The target was a UbiC transcription regulator-associated domain-containing protein from unclassified Syntrophobacterales, possibly a single domain of it, and the binder was an 80-residue miniprotein.

Target sequence: MKAQGLEVETKLILKEIIEPDEEITAALKLTKPVRALKIQRLRIVKGEPMALQTAFMPANLCENLMKEDLESQSLNRLFQEQCNIRLSRSEIWIEAPIISKKEKKLLGNPRVPLFLAVVGVTFDQDDKPVRFSRGIFRGDRVRLKISDSSVFELDYSSLLG

Starting binder sequence: MPNENEVVIEKMDVTYKGGVLTINALVLLRGRRWTVELEFPTDDESEEEEPISEKQYEVLRDFFLDIVDPVLFHLDYLRQ

Co-folded model of the target and the binder:
């Protein structure tokens, strides 16, 4: 047994098939019967809740995920591998959300009540929506930086060549 | 090519120092590479780096992908 310095864990809060609200129903273009698989996971670093990540998907598309261990496996990998879905694009937005009492409690009732949400809809190759995602982060506990590295594709090809 | 529509982490470095968890990754989507950095400050001000177990690395990989996957699919689509 080795000493561990950093504690990182995921807690599965919810995994169930539900009838979602109007926003989710519209975003996923659900038809009768209106049912979605809802998965909610809490990310904890060094004992502090950092993120609450919720995903919805059409129930008839991905019921195989009900059987999987979502505390130690990538939801994204399982989604593509187990649901046989070829993803095409996403639409995302970033907001300062209004969060519920339940969400705030799950995030540890932080002293600084600032939150960041990354929300998105992901589509398959036929442009059908297959996943609605809402990641809520403590706003004092996250920074995301993305840079486009495509300029170097030509350089690495000639260096290896 | 079945996994060409998958966000693939080519390299991921995880450090925890000074109470900040940092994930630096080189990510591939449809032949295009992206550099992504996530920082998660905590109240802990440890100056020592803490080791990351293989299990913890996989949890962080999943966490990272849940955040980044839809963003990269969006950015890749806008490039088209």
């Amino acid at each position: 047994m080795k000493a561990q310095g950093l504690e990182v864990e995921t807690k599965l809060i919810l995994k169930e098939i539900i009838e979602p609200d109007e926003e989710i129903t519209a975003a996923l273009k659900l038809t009768k019967p209106v049912r979605a698989l809802k998965i909610q996971r809490l990310r904890i670093v060094k004992g502090e809740p950092m993120a609450l990540q919720t995903a919805f998907m059409p129930a008839n598309l991905c019921e195989n995920l009900m059987k999987e261990d979502l505390e130690s496996q990538s939801l994204n990998r399982l989604f593509q591998e187990q649901c046989n879905i070829r993803l095409s694009r996403s639409e995302i937005w970033i907001e300062a959300p209004i969060i519920s009492k339940k969400e705030k409690k799950l995030l540890g009732n932080p002293r600084v009540p600032l939150f960041l949400a990354v929300v998105g809809v992901t589509f398959d190759q036929d442009d059908k929506p297959v996943r609605f995602s809402r990641g809520i982060f403590r706003g004092d506990r996250v920074r995301l930086k993305i840079s486009d590295s495509s300029v170097f594709e030509l350089d690495y090809s000639s260096l290896l060549g | 090519m079945p996994n060409e529509n998958e966000v693939v982490i080519e390299k991921m470095d995880v450090t925890y120092k000074g109470g900040v968890l940092t994930i630096n990754a080189l990510v591939l989507l449809r032949g295009r590479r992206w550099t992504v950095e996530l920082e998660f400050p905590t109240d802990d001000e440890s100056e020592e780096e803490e080791p990351i177990s293989e299990k913890q690395y996989e949890v962080l990989r999943d966490f990272f992908l849940d955040i980044v996957d839809p963003v990269l699919f969006h950015l890749d689509y806008l490039r088209q």

All structures and effects on binding described here came from computational prediction, not from measurement.

In the starting design, the binder's third strand paired with the target strand running from Arg143 to Ser147. The binder's helix lay across the neighboring surface, with Asp62 and Asp66 facing target Arg41 and Arg43, and Phe73 resting against target Leu87, Ser88 and Arg89. Binder Tyr16 and Leu21 reached target Leu6 and Val45, respectively. Each candidate was made from, and compared with, the best design so far, called the template.

## Candidate 1: P70E

P70E was expected to leave binding about as it was. Pro70, in the binder's helix, had only grazed target Ser90, Ile92 and Thr122. Glutamate formed hydrogen bonds to target Thr122 and Ser133 and a salt bridge with Arg131, while binder Arg30 lost its hydrogen bond to target Leu87. The cost of stripping water from a carboxylate may have offset the gains. The swap was not kept.

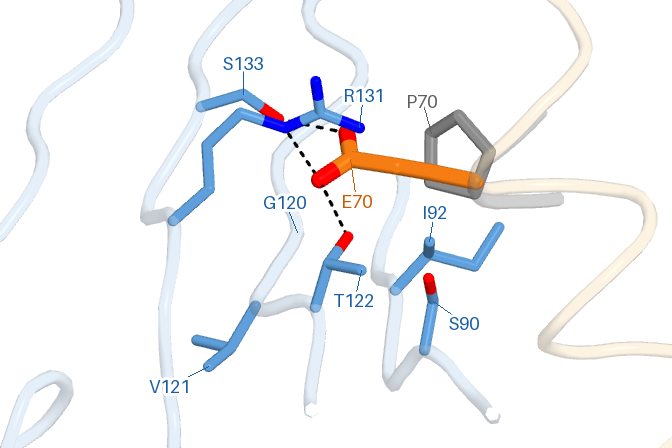
P70E near target Ser90, Thr122, Arg131 and Ser133, with the old side chain gray, the new one orange and target residues blue. Only one of the repeated predictions is pictured each time, with dashes for its possible hydrogen bonds; the description keeps to bonds found in a majority of the models.

## Candidate 2: V71K

Once V71K was made, the binder was predicted to grip the target more loosely than the template did. Val71, also in the helix, had rested against target Ile146. Lysine could not be placed reliably, so its contacts were unknown, but a charged group plausibly suited this nonpolar spot poorly. Valine stayed.

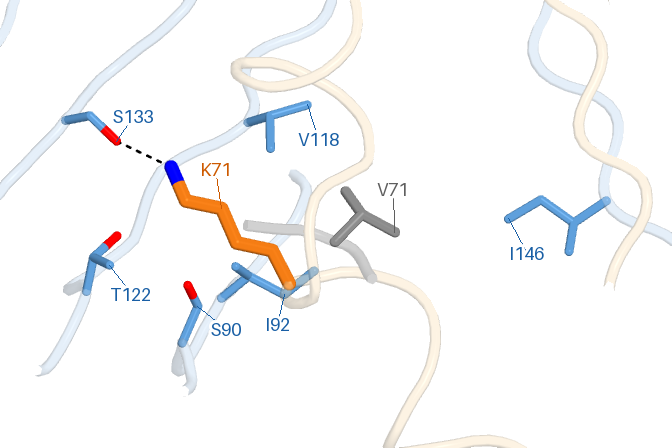
V71K with target Ile92, Val118 and Ile146.

## Candidate 3: F63M

For F63M, the prediction was much tighter binding. The helix residue Phe63 had touched target Arg43, Ala51 and Gln53, whereas methionine touched only Arg43, and binder Glu39 lost its salt bridge with target Arg143. These losses did not explain the gain, although a flexible side chain may have fitted more easily than a rigid ring. This candidate became the template.

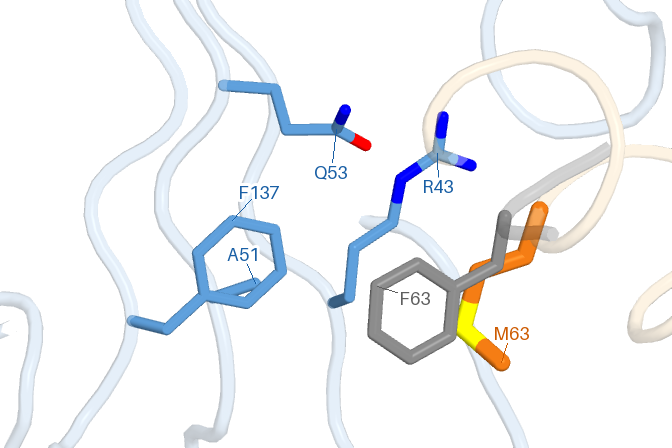
F63M with target Arg43, Ala51, Gln53 and Phe137.

## Candidate 4: F73D

F73D left the predicted interaction essentially unchanged. The helix residue Phe73 had spanned target Leu87 through Ser90, while aspartate reached only Arg89 and Ser90. Elsewhere, binder Glu39 regained its salt bridge, and binder Thr42 and Asp43 lost contacts. A negative charge near target Arg89 may have made up for the missing ring, though no salt bridge formed there. The template was retained.

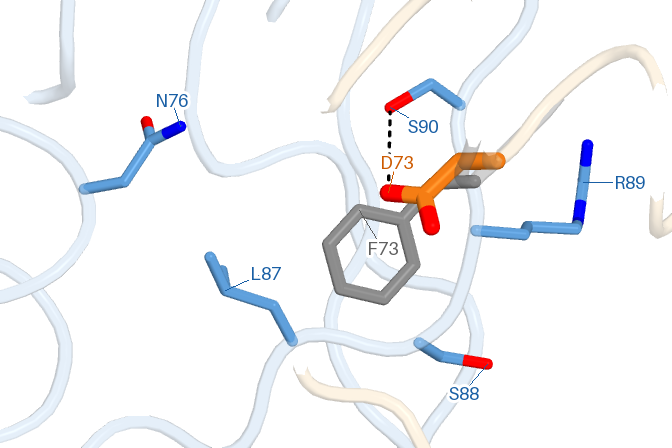
F73D beside target Leu87, Ser88, Arg89 and Ser90.

## Candidate 5: L21M

With L21M introduced, predicted affinity fell sharply. Leu21, on the binder's second strand, had contacted target Val45. Methionine kept that contact and added target Leu6, so lost contacts could not account for the result. Branched leucine may have fitted better between the binder's own core and the target. The swap was discarded.

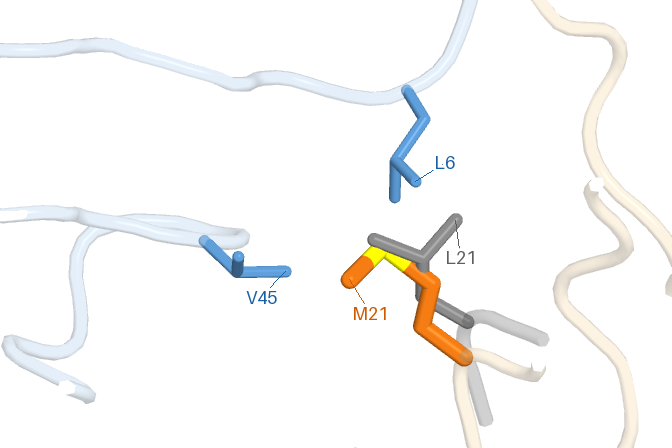
L21M with target Leu6 and Val45.

## Candidate 6: E39R

E39R was expected to weaken binding. Glu39, on the binder's pairing strand, lay against target Arg143 and shared backbone hydrogen bonding with it. Arginine preserved the pairing but brought a positive charge close to that of Arg143, making repulsion the likely cause. Glutamate stayed.

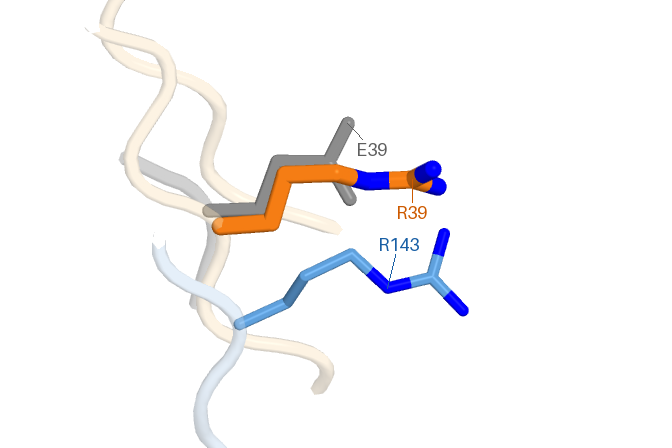
E39R next to target Arg143.

## Candidate 7: L21E and E37D

Once L21E and E37D were made, the modelled grip was far looser than the template's. Glu21 gave up leucine's contact with target Val45 for contact with Leu6 and a salt bridge with Lys46, and binder Tyr16 lost touch with both of those residues. On the pairing strand, Asp37 bonded to the backbone of target Lys145 just as glutamate had. A charge at the formerly nonpolar position 21 was the likelier cause, but neither swap was tested alone. Both were dropped.

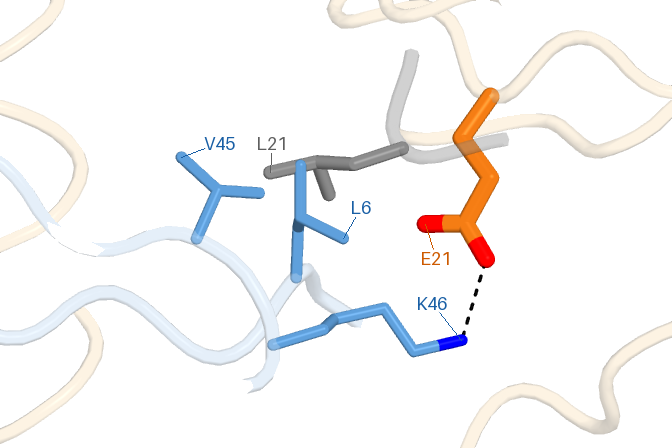
L21E with target Leu6, Val45 and Lys46.

## Candidate 8: T35D and D62N

For T35D with D62N, the prediction was tighter binding. On the pairing strand, Asp35 kept threonine's backbone pairing with target Ser147 and added a hydrogen bond to Ser149. In the helix, Asn62 exchanged the template's salt bridge with target Arg77 for a hydrogen bond to the backbone of Ser72, while staying against Gln73 and Ser74. Both polar side chains seemed suited to their serine-rich surroundings, though their contributions could not be separated. The pair was carried forward.

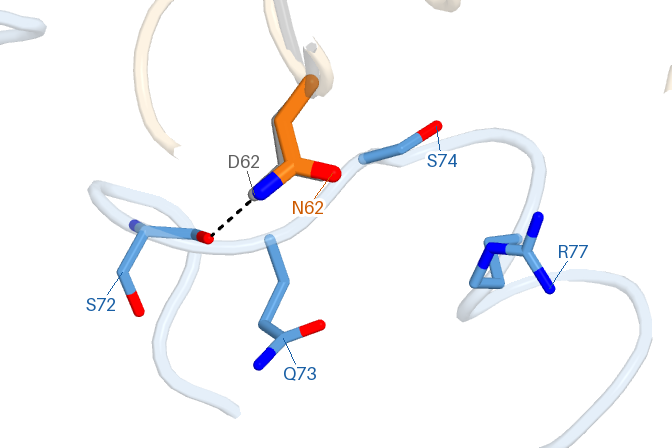
D62N with target Ser72, Gln73, Ser74 and Arg77.

## Candidate 9: L21F and D35G

L21F and D35G together greatly weakened the predicted interaction. Phe21 reached beyond target Val45 to Leu6 and Lys46. Gly35 remained paired with target Ser147 but lost the hydrogen bond to Ser149, and binder Arg33 lost its backbone bonds to target Ser150. The bulky ring may have crowded its site, glycine may have loosened the strand, or both. Neither swap was kept.

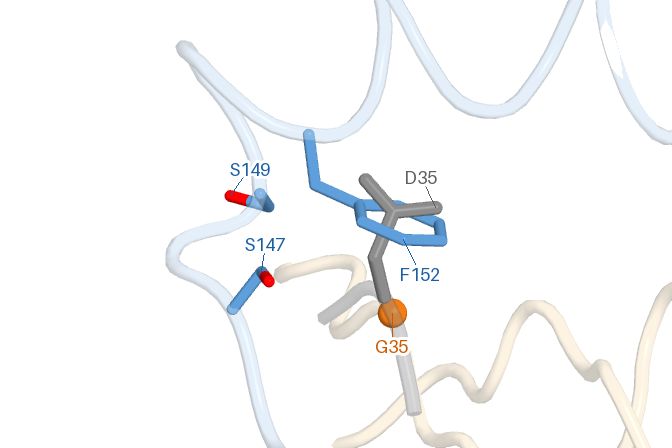
D35G with target Ser147, Ser149 and Phe152.

## Candidate 10: F73I

With F73I introduced, predicted affinity fell. Isoleucine kept phenylalanine's contacts with target Leu87 and Arg89 but missed Ser88 and Ser90, and binder Val71 lost contact with target Ile92. Since aspartate had been tolerated here, losing the ring was not a sufficient explanation. Isoleucine may have lacked both the ring's reach and any compensating charge. The template stood.

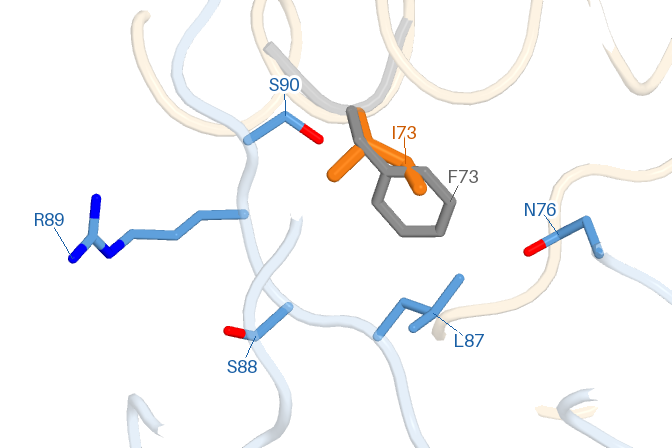
F73I beside target Leu87, Ser88, Arg89 and Ser90.

## Candidate 11: D66I

D66I was expected to weaken binding severely. The helix residue Asp66 had formed salt bridges with target Arg41 and Arg43 and hydrogen bonds to Ser74 and the backbone of Leu75. Isoleucine's position was uncertain, but its hydrocarbon side chain could supply none of these bonds, probably leaving the arginines without their partner. Aspartate stayed.

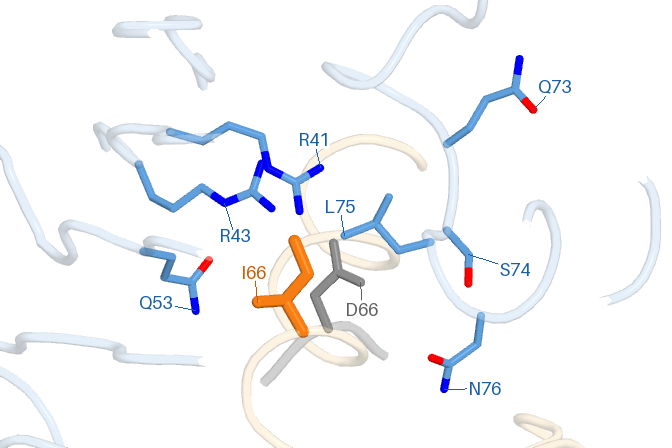
D66I with target Arg41, Arg43, Ser74 and Leu75.

## Candidate 12: E39V

Once E39V was made, the binder was predicted to hold the target about as tightly as the template did. Valine lost glutamate's side-chain contact with target Arg143 but kept the backbone pairing. Taken with E39R, this suggested that the position did not need a negative charge but was hurt by a positive one. The swap was not adopted.

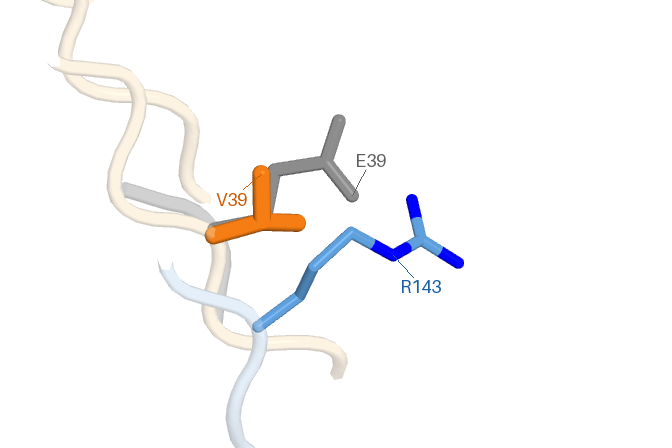
E39V next to target Arg143.

## Candidate 13: R33E, D43S and F73Y

For R33E, D43S and F73Y combined, the prediction was tighter binding. On the pairing strand, Glu33 kept backbone bonding to target Ser149 but not Ser150. The loop residue Asp43 had formed a salt bridge with target Arg141 while sitting close to the like-charged Glu48, and serine replaced both interactions with a hydrogen bond to Glu48. Tyr73 covered the same target residues as phenylalanine, and binder Asp69 gained a salt bridge with target Arg131. Relief of repulsion was a plausible contributor, but no swap was isolated. All three entered the template.

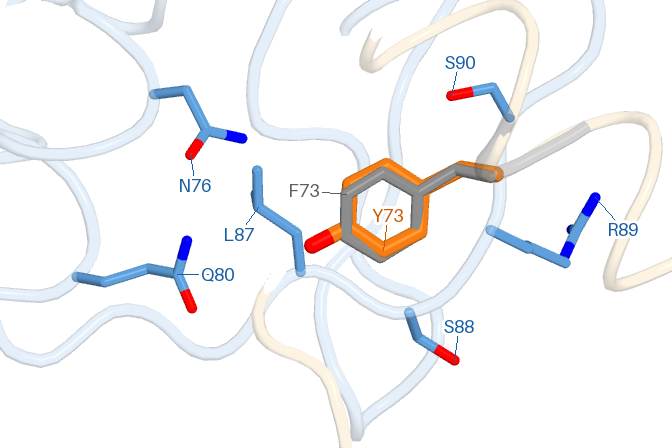
F73Y with target Asn76, Gln80 and Leu87 through Ser90.

## Candidate 14: E33D, V71I and R79N

E33D, V71I and R79N together made little difference to the predicted interaction. Asp33 remained paired with target Ser149, with less backbone bonding than glutamate. Ile71 added target Val118 to valine's contacts with Ile92 and Ile146. Near the end of the helix, Asn79 gave up arginine's salt bridge with target Asp148 and scarcely reached it. Gains and losses may have cancelled, and none of the swaps was kept.

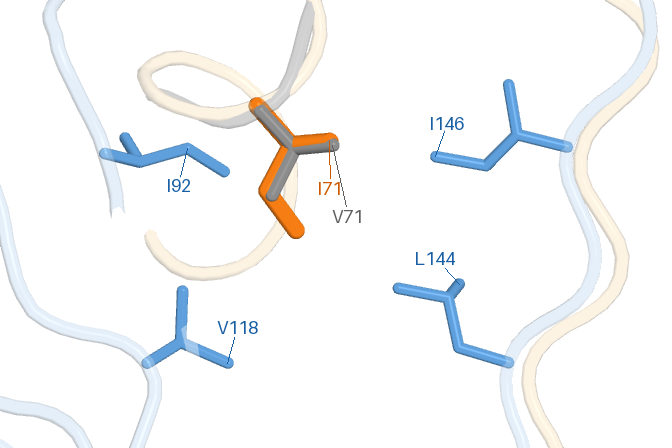
V71I with target Ile92, Val118, Leu144 and Ile146.

## Candidate 15: P41I

With P41I introduced, predicted affinity rose. Pro41, at the end of the binder's pairing strand, had rested against target Arg141 but had no backbone NH to donate. Isoleucine kept the contact and formed backbone hydrogen bonds with Arg141, probably extending the sheet shared by the two proteins. The swap was kept.

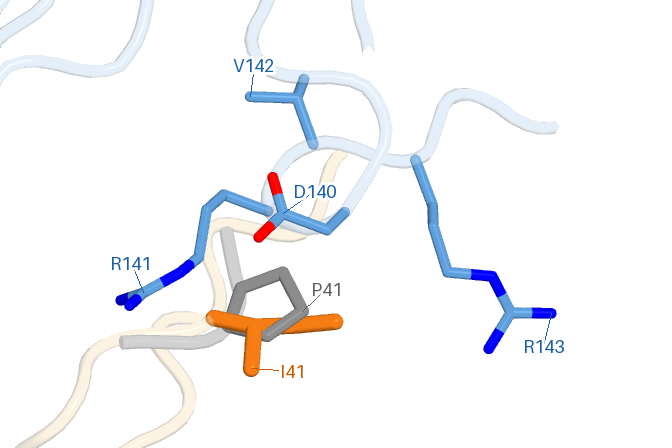
P41I with target Asp140, Arg141, Val142 and Arg143.

## The final design

Candidate 15 was the best design overall, carrying R33E, T35D, P41I, D43S, D62N, F63M and F73Y. It was predicted to bind far better than the starting design, and its interface was modelled with confidence.

Final binder sequence: MPNENEVVIEKMDVTYKGGVLTINALVLLRGREWDVELEFITSDESEEEEPISEKQYEVLRNMFLDIVDPVLYHLDYLRQ

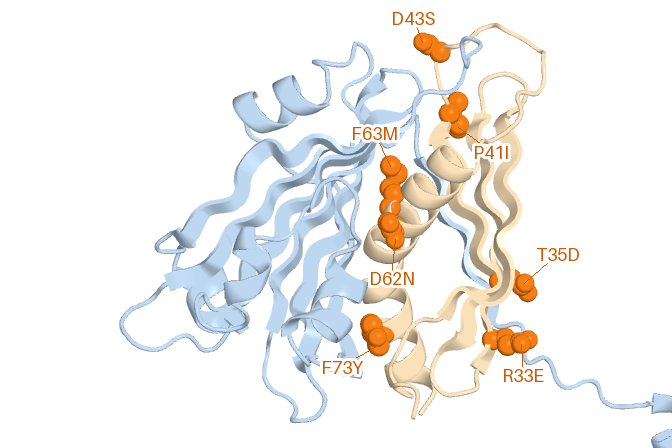
The final complex, with the target pale blue, the binder pale orange and side chains that differ from the start shown as orange spheres.

## What the target wanted from a binder

The predictions favored a binder strand paired along target Arg141 to Ser149, with a residue able to donate a backbone hydrogen bond, such as isoleucine, at binder position 41. Opposite target Arg143, position 39 accepted glutamate or valine, but arginine was disfavored.

On the binder's helix, they favored aspartate at 66 against target Arg41 and Arg43, methionine over phenylalanine at 63, and a branched nonpolar residue rather than lysine at 71, facing target Ile92 and Ile146. Position 73 accepted an aromatic ring or aspartate more readily than isoleucine. Binder Leu21, against target Val45, was best left alone, since every candidate that replaced it fared far worse.

Binder Glu33, Asp35, Ser43, Asn62 and Tyr73 were favored only as parts of combinations. Extra contacts alone were a poor guide: predicted binding fell when Met21 added them and rose when Met63 gave them up.